The target is the Inhibitor I9 domain of subtilisin-like protease 7 from Trichophyton violaceum.

Target sequence: KYIVVMNDGISDKDFDSHRSWVNRNHRRRLIRRGAKAMGGMKHTYNFPTGLKGYSGHFDEQMINEISKRADVKYIERDARVQI

Starting antibody Fv, with heavy (HC) and light (LC) chains each numbered sequentially: VH: QVQLQESGPGLVKPSETLSLTCSVSGASISSGQWIWIRQPAGKGLEWIGRFYPNGRIYYNPSLRSRVTMSVDTSKNQFSLKLTSVTAADTAVYYCARDRGGSSHGNGIDYWGQGTLVTVSS VL: DIQMTQSPATLSASVGDRVSITCRASQSVYEGLAWYQQKPGKAPKLLIYKASNLQSGVPSRFSGSGSGSEFTLTISSLQPDDFAIYYCQQNFFKPLTFGQGTKVEIK

Here is the predicted structure of the unmutated complex.
């Protein structure tokens, strides 16, 4: 239920590295809690303007860790309306 | 050429507010990540905060309660206010640009020349 | 906060020597590390970004290596112009944090 927006100008390589870090840490948290690998990153955005980001279902602890990354510009709650 | 220049009073009384402005030329302040850093005499560097183009600001937690950063896009300037200063806040203050674009550190590639602010009676 | 520890605090060497400065992070910062040179009365100057990439205009005698929590700045042949204080800085996590510095003195 969150949208993560990356710093302006992040390279494709660094964006991929960030997403890999997120996926690894999300899976590690689920495994430690004995949960099945549910949720996580859902959609990736790579707009023509160069803006990059992703959406996903993360718990509050994971979102807090993501927000500490220096390459994250901001995080918003996903409020998209299904049309 | 991106150039940054700090300005403001060099002497501030204890308990008052330290106020500095960074003037930017050679780039639009709307399209970068801008930071304040300080360095007490004979000591290391301390990051104060980072301003993002969308108006979001992240402060060093150790200073968060006393610090405010702001931007004036019409003048291509960004500013620092630090309240309730003590002698421990005496330092050279730098404004700078974080290159952005990489989580692994493009690093801080443009620095102002620095301005000494002394907190004294 | 991620603490950055540099060693040695002071390094004395002769012109032409190969010297190395170590930077250790209190937790992994992956490749998110930069090196700066600061001369007296001047602002720091970026030397290395992303642990190992040389900034434009920096002499090739400077190099960086390492990842995770241990990093090294190497000057392959020390020159008189290299007298300065060197700082490492992690930028993987907020807040950005610097090492305490290493002073390089030319004998």
């Amino acid at each position: 239920k969150y949208i993560v927006v990356m710093n302006d100008g992040i390279s494709d390589k660094d964006f991929d590295s960030h997403r890999s870090w997120v996926n690894r840490n999300h899976r590690r948290r689920l495994i430690r809690r004995g949960a099945k690998a549910m949720g996580g990153m859902k959609h990736t955005y790579n707009f023509p303007t160069g803006l990059k980001g992703y959406s996903g279902h993360f718990d509050e602890q994971m979102i807090n860790e993501i927000s500490k990354r220096a390459d994250v510009k901001y995080i918003e709650r996903d409020a998209r309306v299904q049309i | 050429q991106v150039q940054l220049q700090e300005s403001g009073p060099g002497l501030v009384k204890p308990s008052e507010t330290l106020s500095l402005t960074c003037s930017v030329s050679g780039a639009s302040i709307s399209s970068g990540q801008w930071i304040w850093i300080r360095q007490p005499a004979g000591k290391g560097l301390e990051w104060i905060g980072r301003f993002y183009p969308n108006g979001r600001i992240y402060y060093n937690p150790s200073l968060r309660s006393r610090v405010t950063m702001s931007v004036d896009t019409s003048k291509n300037q960004f500013s620092l206010k630090l309240t309730s200063v003590t002698a421990a806040d005496t330092a050279v203050y730098y404004c700078a640009r974080d290159r952005g674009g990489s989580s692994h550190g493009n690093g801080i590639d443009y620095w102002g020349q620095g301005t000494l602010v002394t907190v004294s009676s | 906060d991620i603490q950055m520890t540099q060693s040695p605090a002071t390094l004395s060497a002769s012109v032409g020597d190969r010297v190395s400065i170590t930077c250790r992070a209190s937790q992994s910062v992956y490749e998110g590390l930069a090196w700066y040179q600061q001369k007296p009365g001047k602002a720091p100057k970026l030397l290395i970004y992303k642990a190992s990439n040389l900034q434009s205009g920096v002499p090739s005698r400077f190099s960086g290596s390492g990842s995770g929590s241990e990093f090294t700045l190497t000057i392959s042949s020390l020159q008189p112009d290299d007298f300065a204080i060197y700082y490492c800085q992690q930028n993987f996590f907020k807040p950005l944090t610097f090492g305490q510095g290493t002073k390089v003195e030319i004998k």

All structures and changes in binding here are computed predictions, not measurements.

## Step 1

Problem: Is the predicted effect of HC Ser103Asn on affinity positive, negative, or null?

Solution: Null. In CDR-H3, Ser103 rests against target Asp71, whereas Asn only grazes target Ser11 and Asp14. HC Ser102 also loses its hydrogen bond to that aspartate. The starting design remains the template for further mutations.

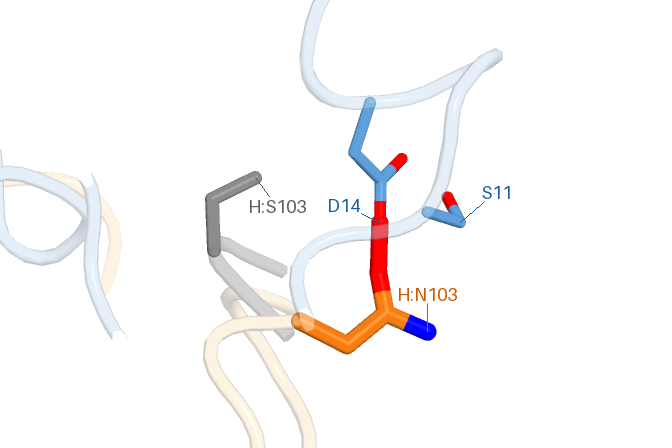
HC Ser103Asn near target Ser11 and Asp14, with the old binder overlaid on the new pose (old side chain gray, new orange, target blue). Here and below, any dashes link polar atoms that lie close in one sampled model; the text follows the consensus of the predictions, so the two can differ.

## Step 2

Problem: How does HC His104Tyr compare with the template?

Solution: It probably outperforms it, and is carried forward. This CDR-H3 histidine brushes target Asp14 and Ser17, while tyrosine brushes target Ser17, Arg69 and Asp71. Such faint contacts do not explain the gain.

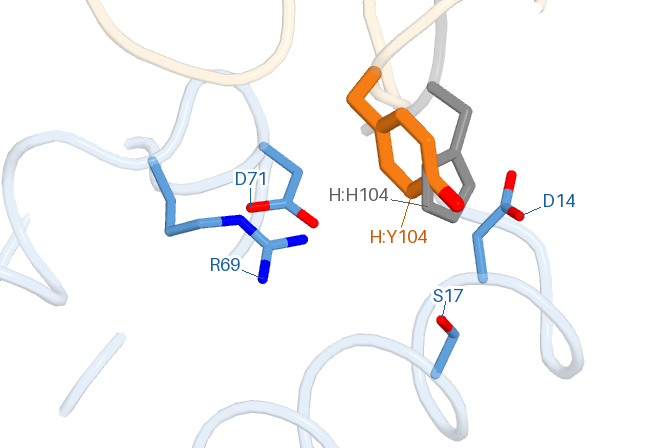
HC His104Tyr with target Asp14, Ser17, Arg69 and Asp71.

## Step 3

Problem: For predicted binding, is HC Arg50Val + HC Tyr104Leu an upgrade or a downgrade?

Solution: Neither; it is a sideways move, and is not kept. In CDR-H2, valine gives up the arginine's faint contact with target Asn7 and Ala70. Leu104 sits more snugly than tyrosine against target Ala70 and Asp71. Both mutations may be harmless, or they may cancel out.

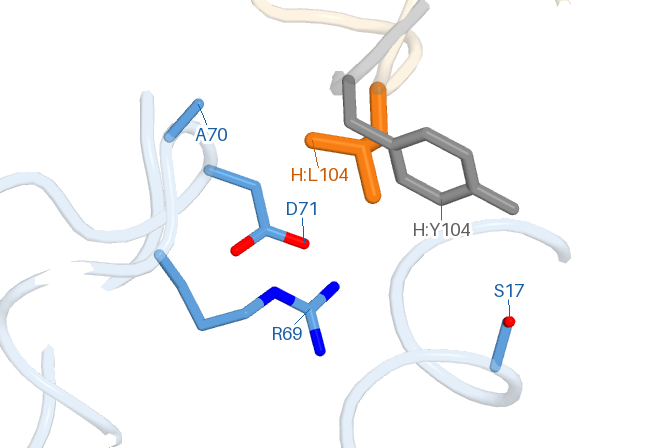
HC Tyr104Leu with target Ser17, Arg69, Ala70 and Asp71.

## Step 4

Problem: What would you anticipate for binding from HC Gly100Asp + LC Phe92Trp?

Solution: A predicted decline, so the template stands. In CDR-L3, Trp92 retains the phenylalanine's contacts with target Trp21, Arg69 and Ala70, and its backbone adds a hydrogen bond to Arg69. However, HC position 100 in CDR-H3 stops grazing target Asp8, and HC Arg56 loses its salt bridge to target Glu76. That lost charge pair may outweigh the new bond.

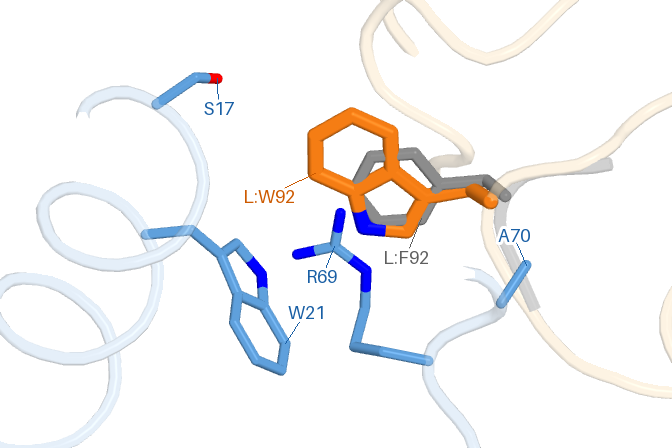
LC Phe92Trp with target Ser17, Trp21, Arg69 and Ala70.

## Step 5

Problem: Is the computed effect of HC Tyr104Phe + LC Phe92Ser positive, negative, or null?

Solution: Negative, and the pair is dropped. HC Phe104 settles against target Arg69. LC Ser92 keeps the backbone hydrogen bond to target Ala70 but is too small to cover target Trp21 and Arg69. Losing that ring is a plausible cause, though the mutations are not separated.

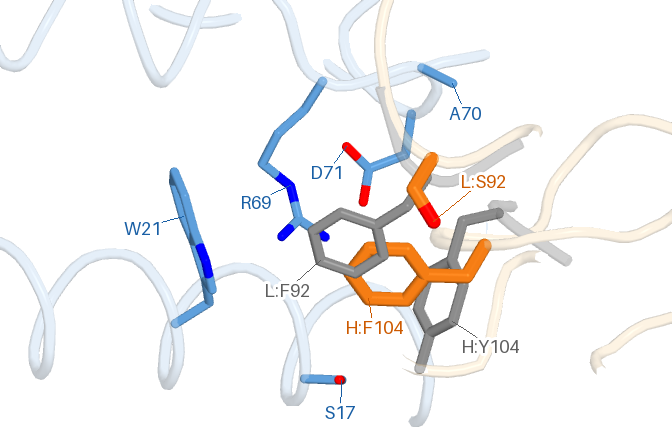
LC Phe92Ser + HC Tyr104Phe with target Trp21, Arg69, Ala70 and Asp71.

## Step 6

Problem: How does HC Asn54Asp + HC Ser102Gly fare against the template?

Solution: It probably does better, and becomes the new template. Asn54 in CDR-H2 already lies against Lys73 on a target strand, and aspartate adds a salt bridge to it. In CDR-H3, Gly102 trades the serine's contact with target Ile10 for a backbone hydrogen bond to target Asn7. Charge pairing, glycine's flexibility or both could be responsible.

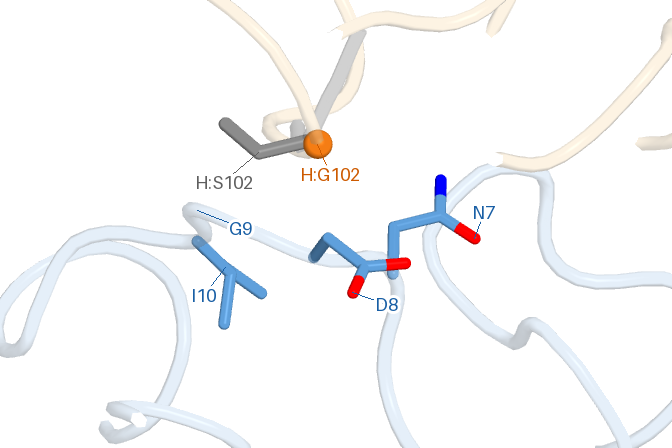
HC Ser102Gly with target Asn7, Asp8, Gly9 and Ile10.

## Step 7

Problem: Is HC Ser103Arg + LC Lys50Ile a predicted upgrade or downgrade?

Solution: A large downgrade, which is discarded. In this template HC Ser103 hydrogen-bonds to Asp14 on a target helix, and LC Lys50 in CDR-L2 forms a salt bridge with it. Arginine still lies against Asp14 but bonds to target Ser17 instead, while isoleucine makes no lasting contact. HC Gly102 also loses its bond to target Asn7. Stripping Asp14 of its polar partners is probably costly.

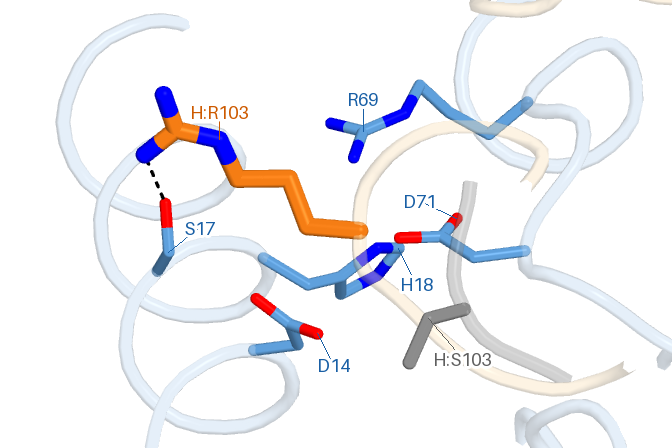
HC Ser103Arg with target Asp14, Ser17, His18, Arg69 and Asp71, with the old binder overlaid on the new pose.

## Step 8

Problem: What outcome would you expect from HC Asp98Gly + LC Asn91Ala?

Solution: A predicted improvement, and both join the template. HC position 98 in CDR-H3 has no lasting target contact, and LC position 91 in CDR-L3 only skims target Ala70, before and after. Elsewhere, HC Tyr52 gains a hydrogen bond to target Asn7, while HC Asp54 loses its close packing with target Lys73 but keeps the salt bridge. The benefit seems indirect, perhaps because smaller side chains let the loops settle differently.

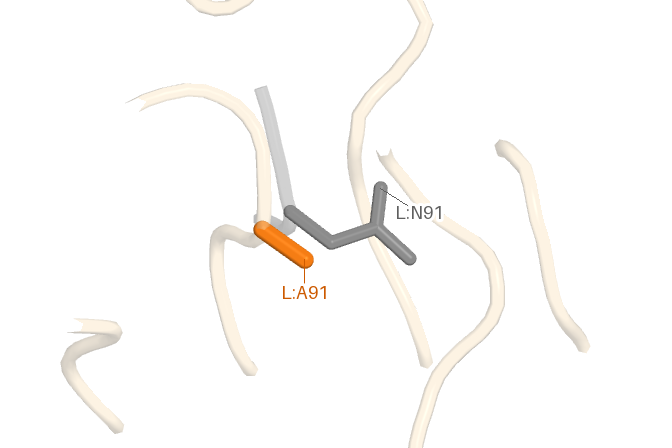
LC Asn91Ala, with no target residue near enough to draw.

## Step 9

Problem: Is the modelled effect of HC Ile108Val on affinity positive, negative, or null?

Solution: Null, so isoleucine stays. Neither side chain at this CDR-H3 position engages the target, and trimming a methyl group apparently matters little.

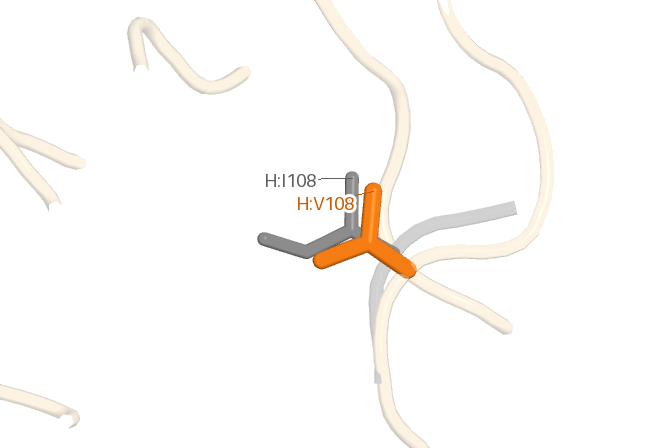
HC Ile108Val, with no target residue in range.

## Step 10

Problem: How does HC Arg50Ser + LC Phe92Leu compare with the template?

Solution: It probably falls far short, and is set aside. LC Leu92 preserves the contacts with target Arg69 and Ala70. HC Arg50 only brushes target Val72 and Lys73, yet with serine there the surrounding contacts rearrange. HC Tyr52 lets go of target Asn7 and Lys73, and HC Arg56 leaves target Tyr74 and bonds to Asn7. HC Asp54 and Tyr58 gain contacts with target Lys73, apparently without compensating. Since valine at HC 50 is tolerated in step 3, arginine itself need not be essential.

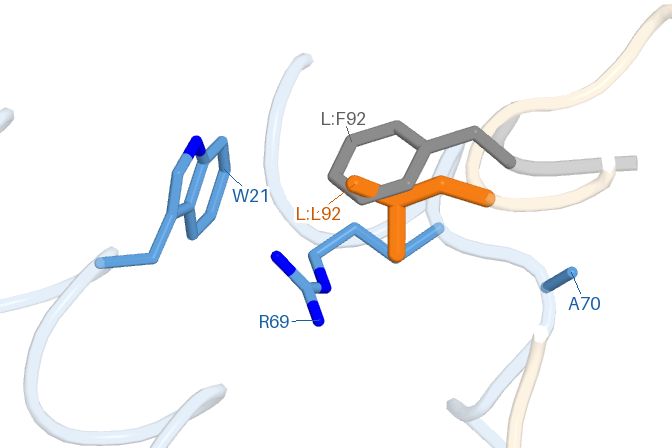
LC Phe92Leu with target Trp21, Arg69 and Ala70.

## Step 11

Problem: For computed binding, is HC Tyr52Gln + LC Phe92Gln an upgrade or a downgrade?

Solution: A steep downgrade, leaving the template unchanged. HC Gln52 in CDR-H2 still meets target Lys73 but lacks the tyrosine's hydrogen bond to target Asn7. LC Gln92 holds the backbone bond to target Ala70 but no longer covers target Arg69. LC Phe93 also slips off target Trp21, although HC Asp54 regains packing with target Lys73. Flexible amides may be poor substitutes for either ring, or both.

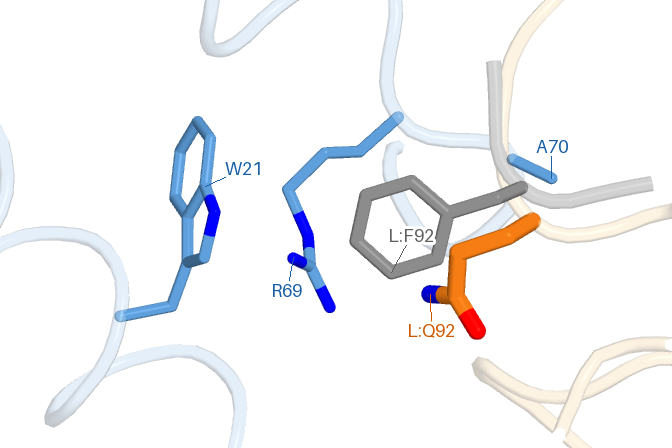
LC Phe92Gln with target Trp21, Arg69 and Ala70.

## Step 12

Problem: What would you anticipate from HC Gly100Asp alone?

Solution: Essentially no predicted change, so glycine stays. Neither residue holds the target, though LC Lys94 gains a hydrogen bond to the backbone of target Arg69. This points toward LC Phe92Trp as the liability in step 4, although the template has since changed.

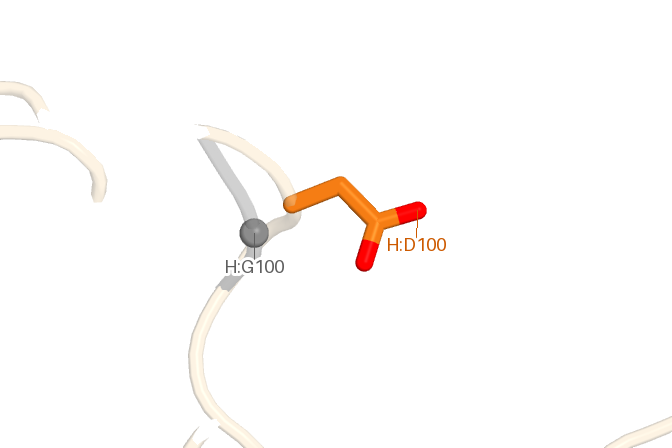
HC Gly100Asp, with no target residue close enough to show.

## Step 13

Problem: Is the predicted effect of LC Phe93Ser positive, negative, or null?

Solution: Null, and the mutation is not adopted. This CDR-L3 ring lies against target Trp21, Lys68 and Arg69, whereas serine merely grazes target Lys68, Arg69 and Ala70. The contacts would suggest a loss, so visible packing does not always mean a residue is needed.

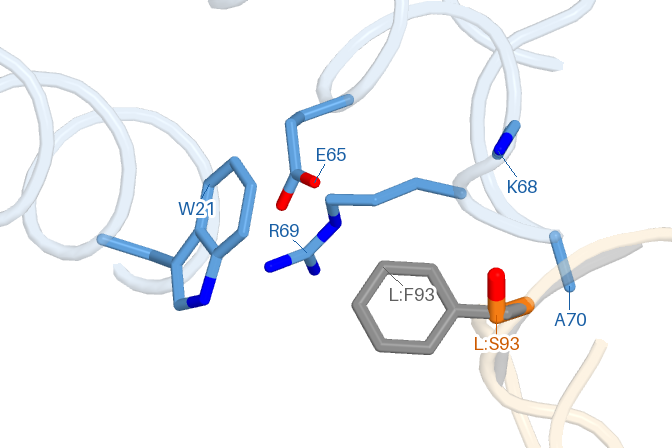
LC Phe93Ser with target Trp21, Glu65, Lys68, Arg69 and Ala70.

## Step 14

Problem: How does HC Arg56Tyr + LC Phe92Leu measure up to the template?

Solution: It probably underperforms, and is not retained. In CDR-H2, Tyr56 lies across target Lys73 and Tyr74 as arginine does, but cannot form the salt bridge to target Glu76. LC Leu92 again keeps its contacts with target Arg69 and Ala70. The missing charge is one likely cost, but leucine appears in step 10 too and may contribute.

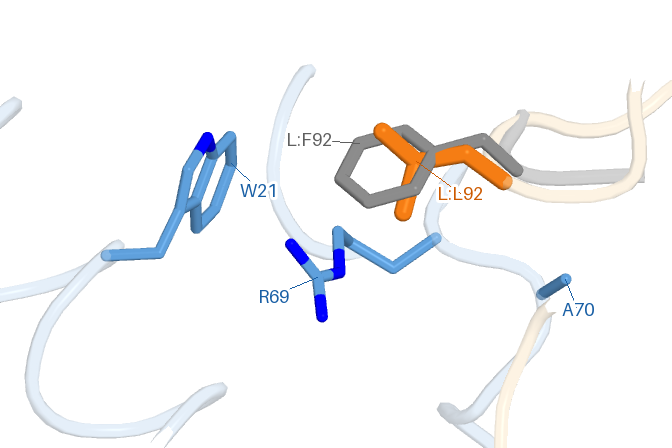
LC Phe92Leu beside target Trp21, Arg69 and Ala70.

## Step 15

Problem: Is HC Tyr104Val a predicted upgrade or downgrade?

Solution: Neither, so tyrosine remains. Valine nestles against target Ala70 and Asp71, which tyrosine only skims. HC Arg50 gains a hydrogen bond to the backbone of target Lys73, and HC Tyr52 meets target Asp8. As with leucine in step 3, closer contact brings no evident reward.

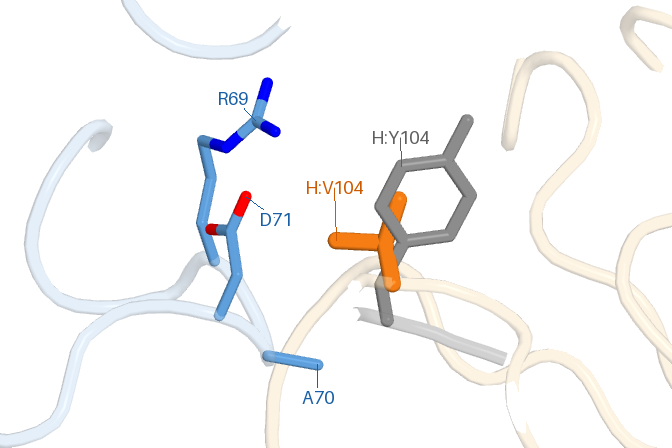
HC Tyr104Val with target Arg69, Ala70 and Asp71.

## Step 16

Problem: What would you expect for binding from LC Lys50Ile alone?

Solution: A predicted decline, so lysine stays. Uncharged isoleucine loses the salt bridge to target Asp14 and offers nothing in return, which likely explains the result. The drop is smaller than in step 7, hinting that HC Ser103Arg adds a cost there, albeit on an earlier template.

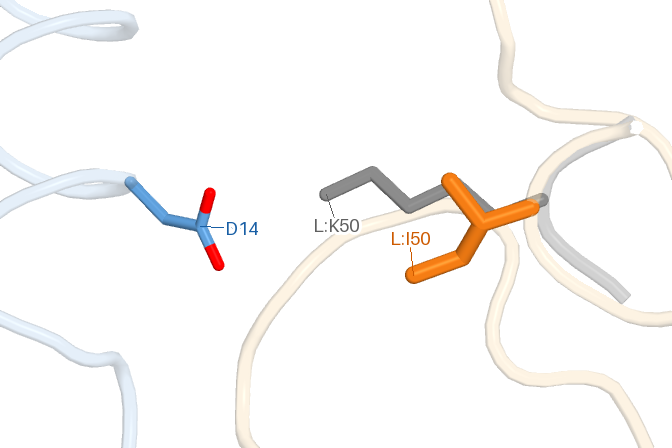
LC Lys50Ile with target Asp14.

## What the predictions favor

The best design is the template from step 8, carrying HC Asn54Asp + HC Asp98Gly + HC Ser102Gly + HC His104Tyr + LC Asn91Ala. It is predicted to bind far better than the start, with a confidently modelled interface.

Final sequence: VH: QVQLQESGPGLVKPSETLSLTCSVSGASISSGQWIWIRQPAGKGLEWIGRFYPDGRIYYNPSLRSRVTMSVDTSKNQFSLKLTSVTAADTAVYYCARGRGGGSYGNGIDYWGQGTLVTVSS VL: DIQMTQSPATLSASVGDRVSITCRASQSVYEGLAWYQQKPGKAPKLLIYKASNLQSGVPSRFSGSGSGSEFTLTISSLQPDDFAIYYCQQAFFKPLTFGQGTKVEIK

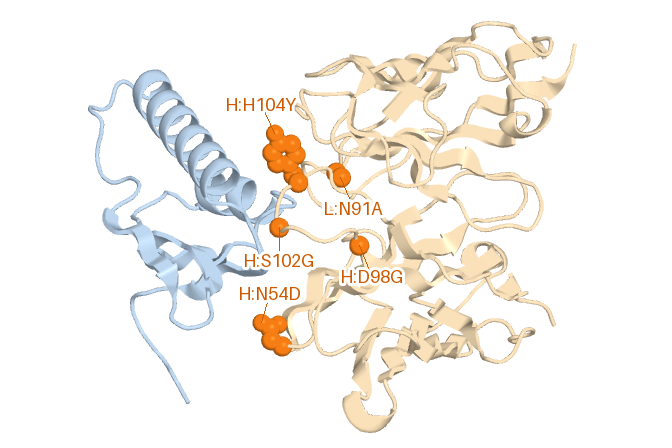
The final complex, with the target pale blue, the binder pale orange and side chains that differ from the start as orange spheres.

The predictions favor complementary charges: LC Lys50 for target Asp14, HC Asp54 for target Lys73, and HC Arg56 for target Glu76. Only the LC Lys50 pairing is tested in isolation. Small residues suit the middle of CDR-H3, where HC Ser103 bonds to target Asp14 and HC Gly102 joins HC Tyr52 in bonding to target Asn7.

Against target Arg69, phenylalanine is preferred at LC 92. Every variant replacing it fares worse, though each carries another mutation. LC Tyr30 against target Trp21, and LC Lys94 bonding to the target backbone around Lys68, also carry the interface but are untested.

Tyrosine beats histidine at HC 104, where valine does about as well. Small residues are favored as a pair at HC 98 and LC 91, while LC 93, HC 100 and HC 108 tolerate the mutations tried. The predictions argue against breaking the salt bridges, leaving target Asp14 without polar partners, or giving up the rings at HC 52 and LC 92.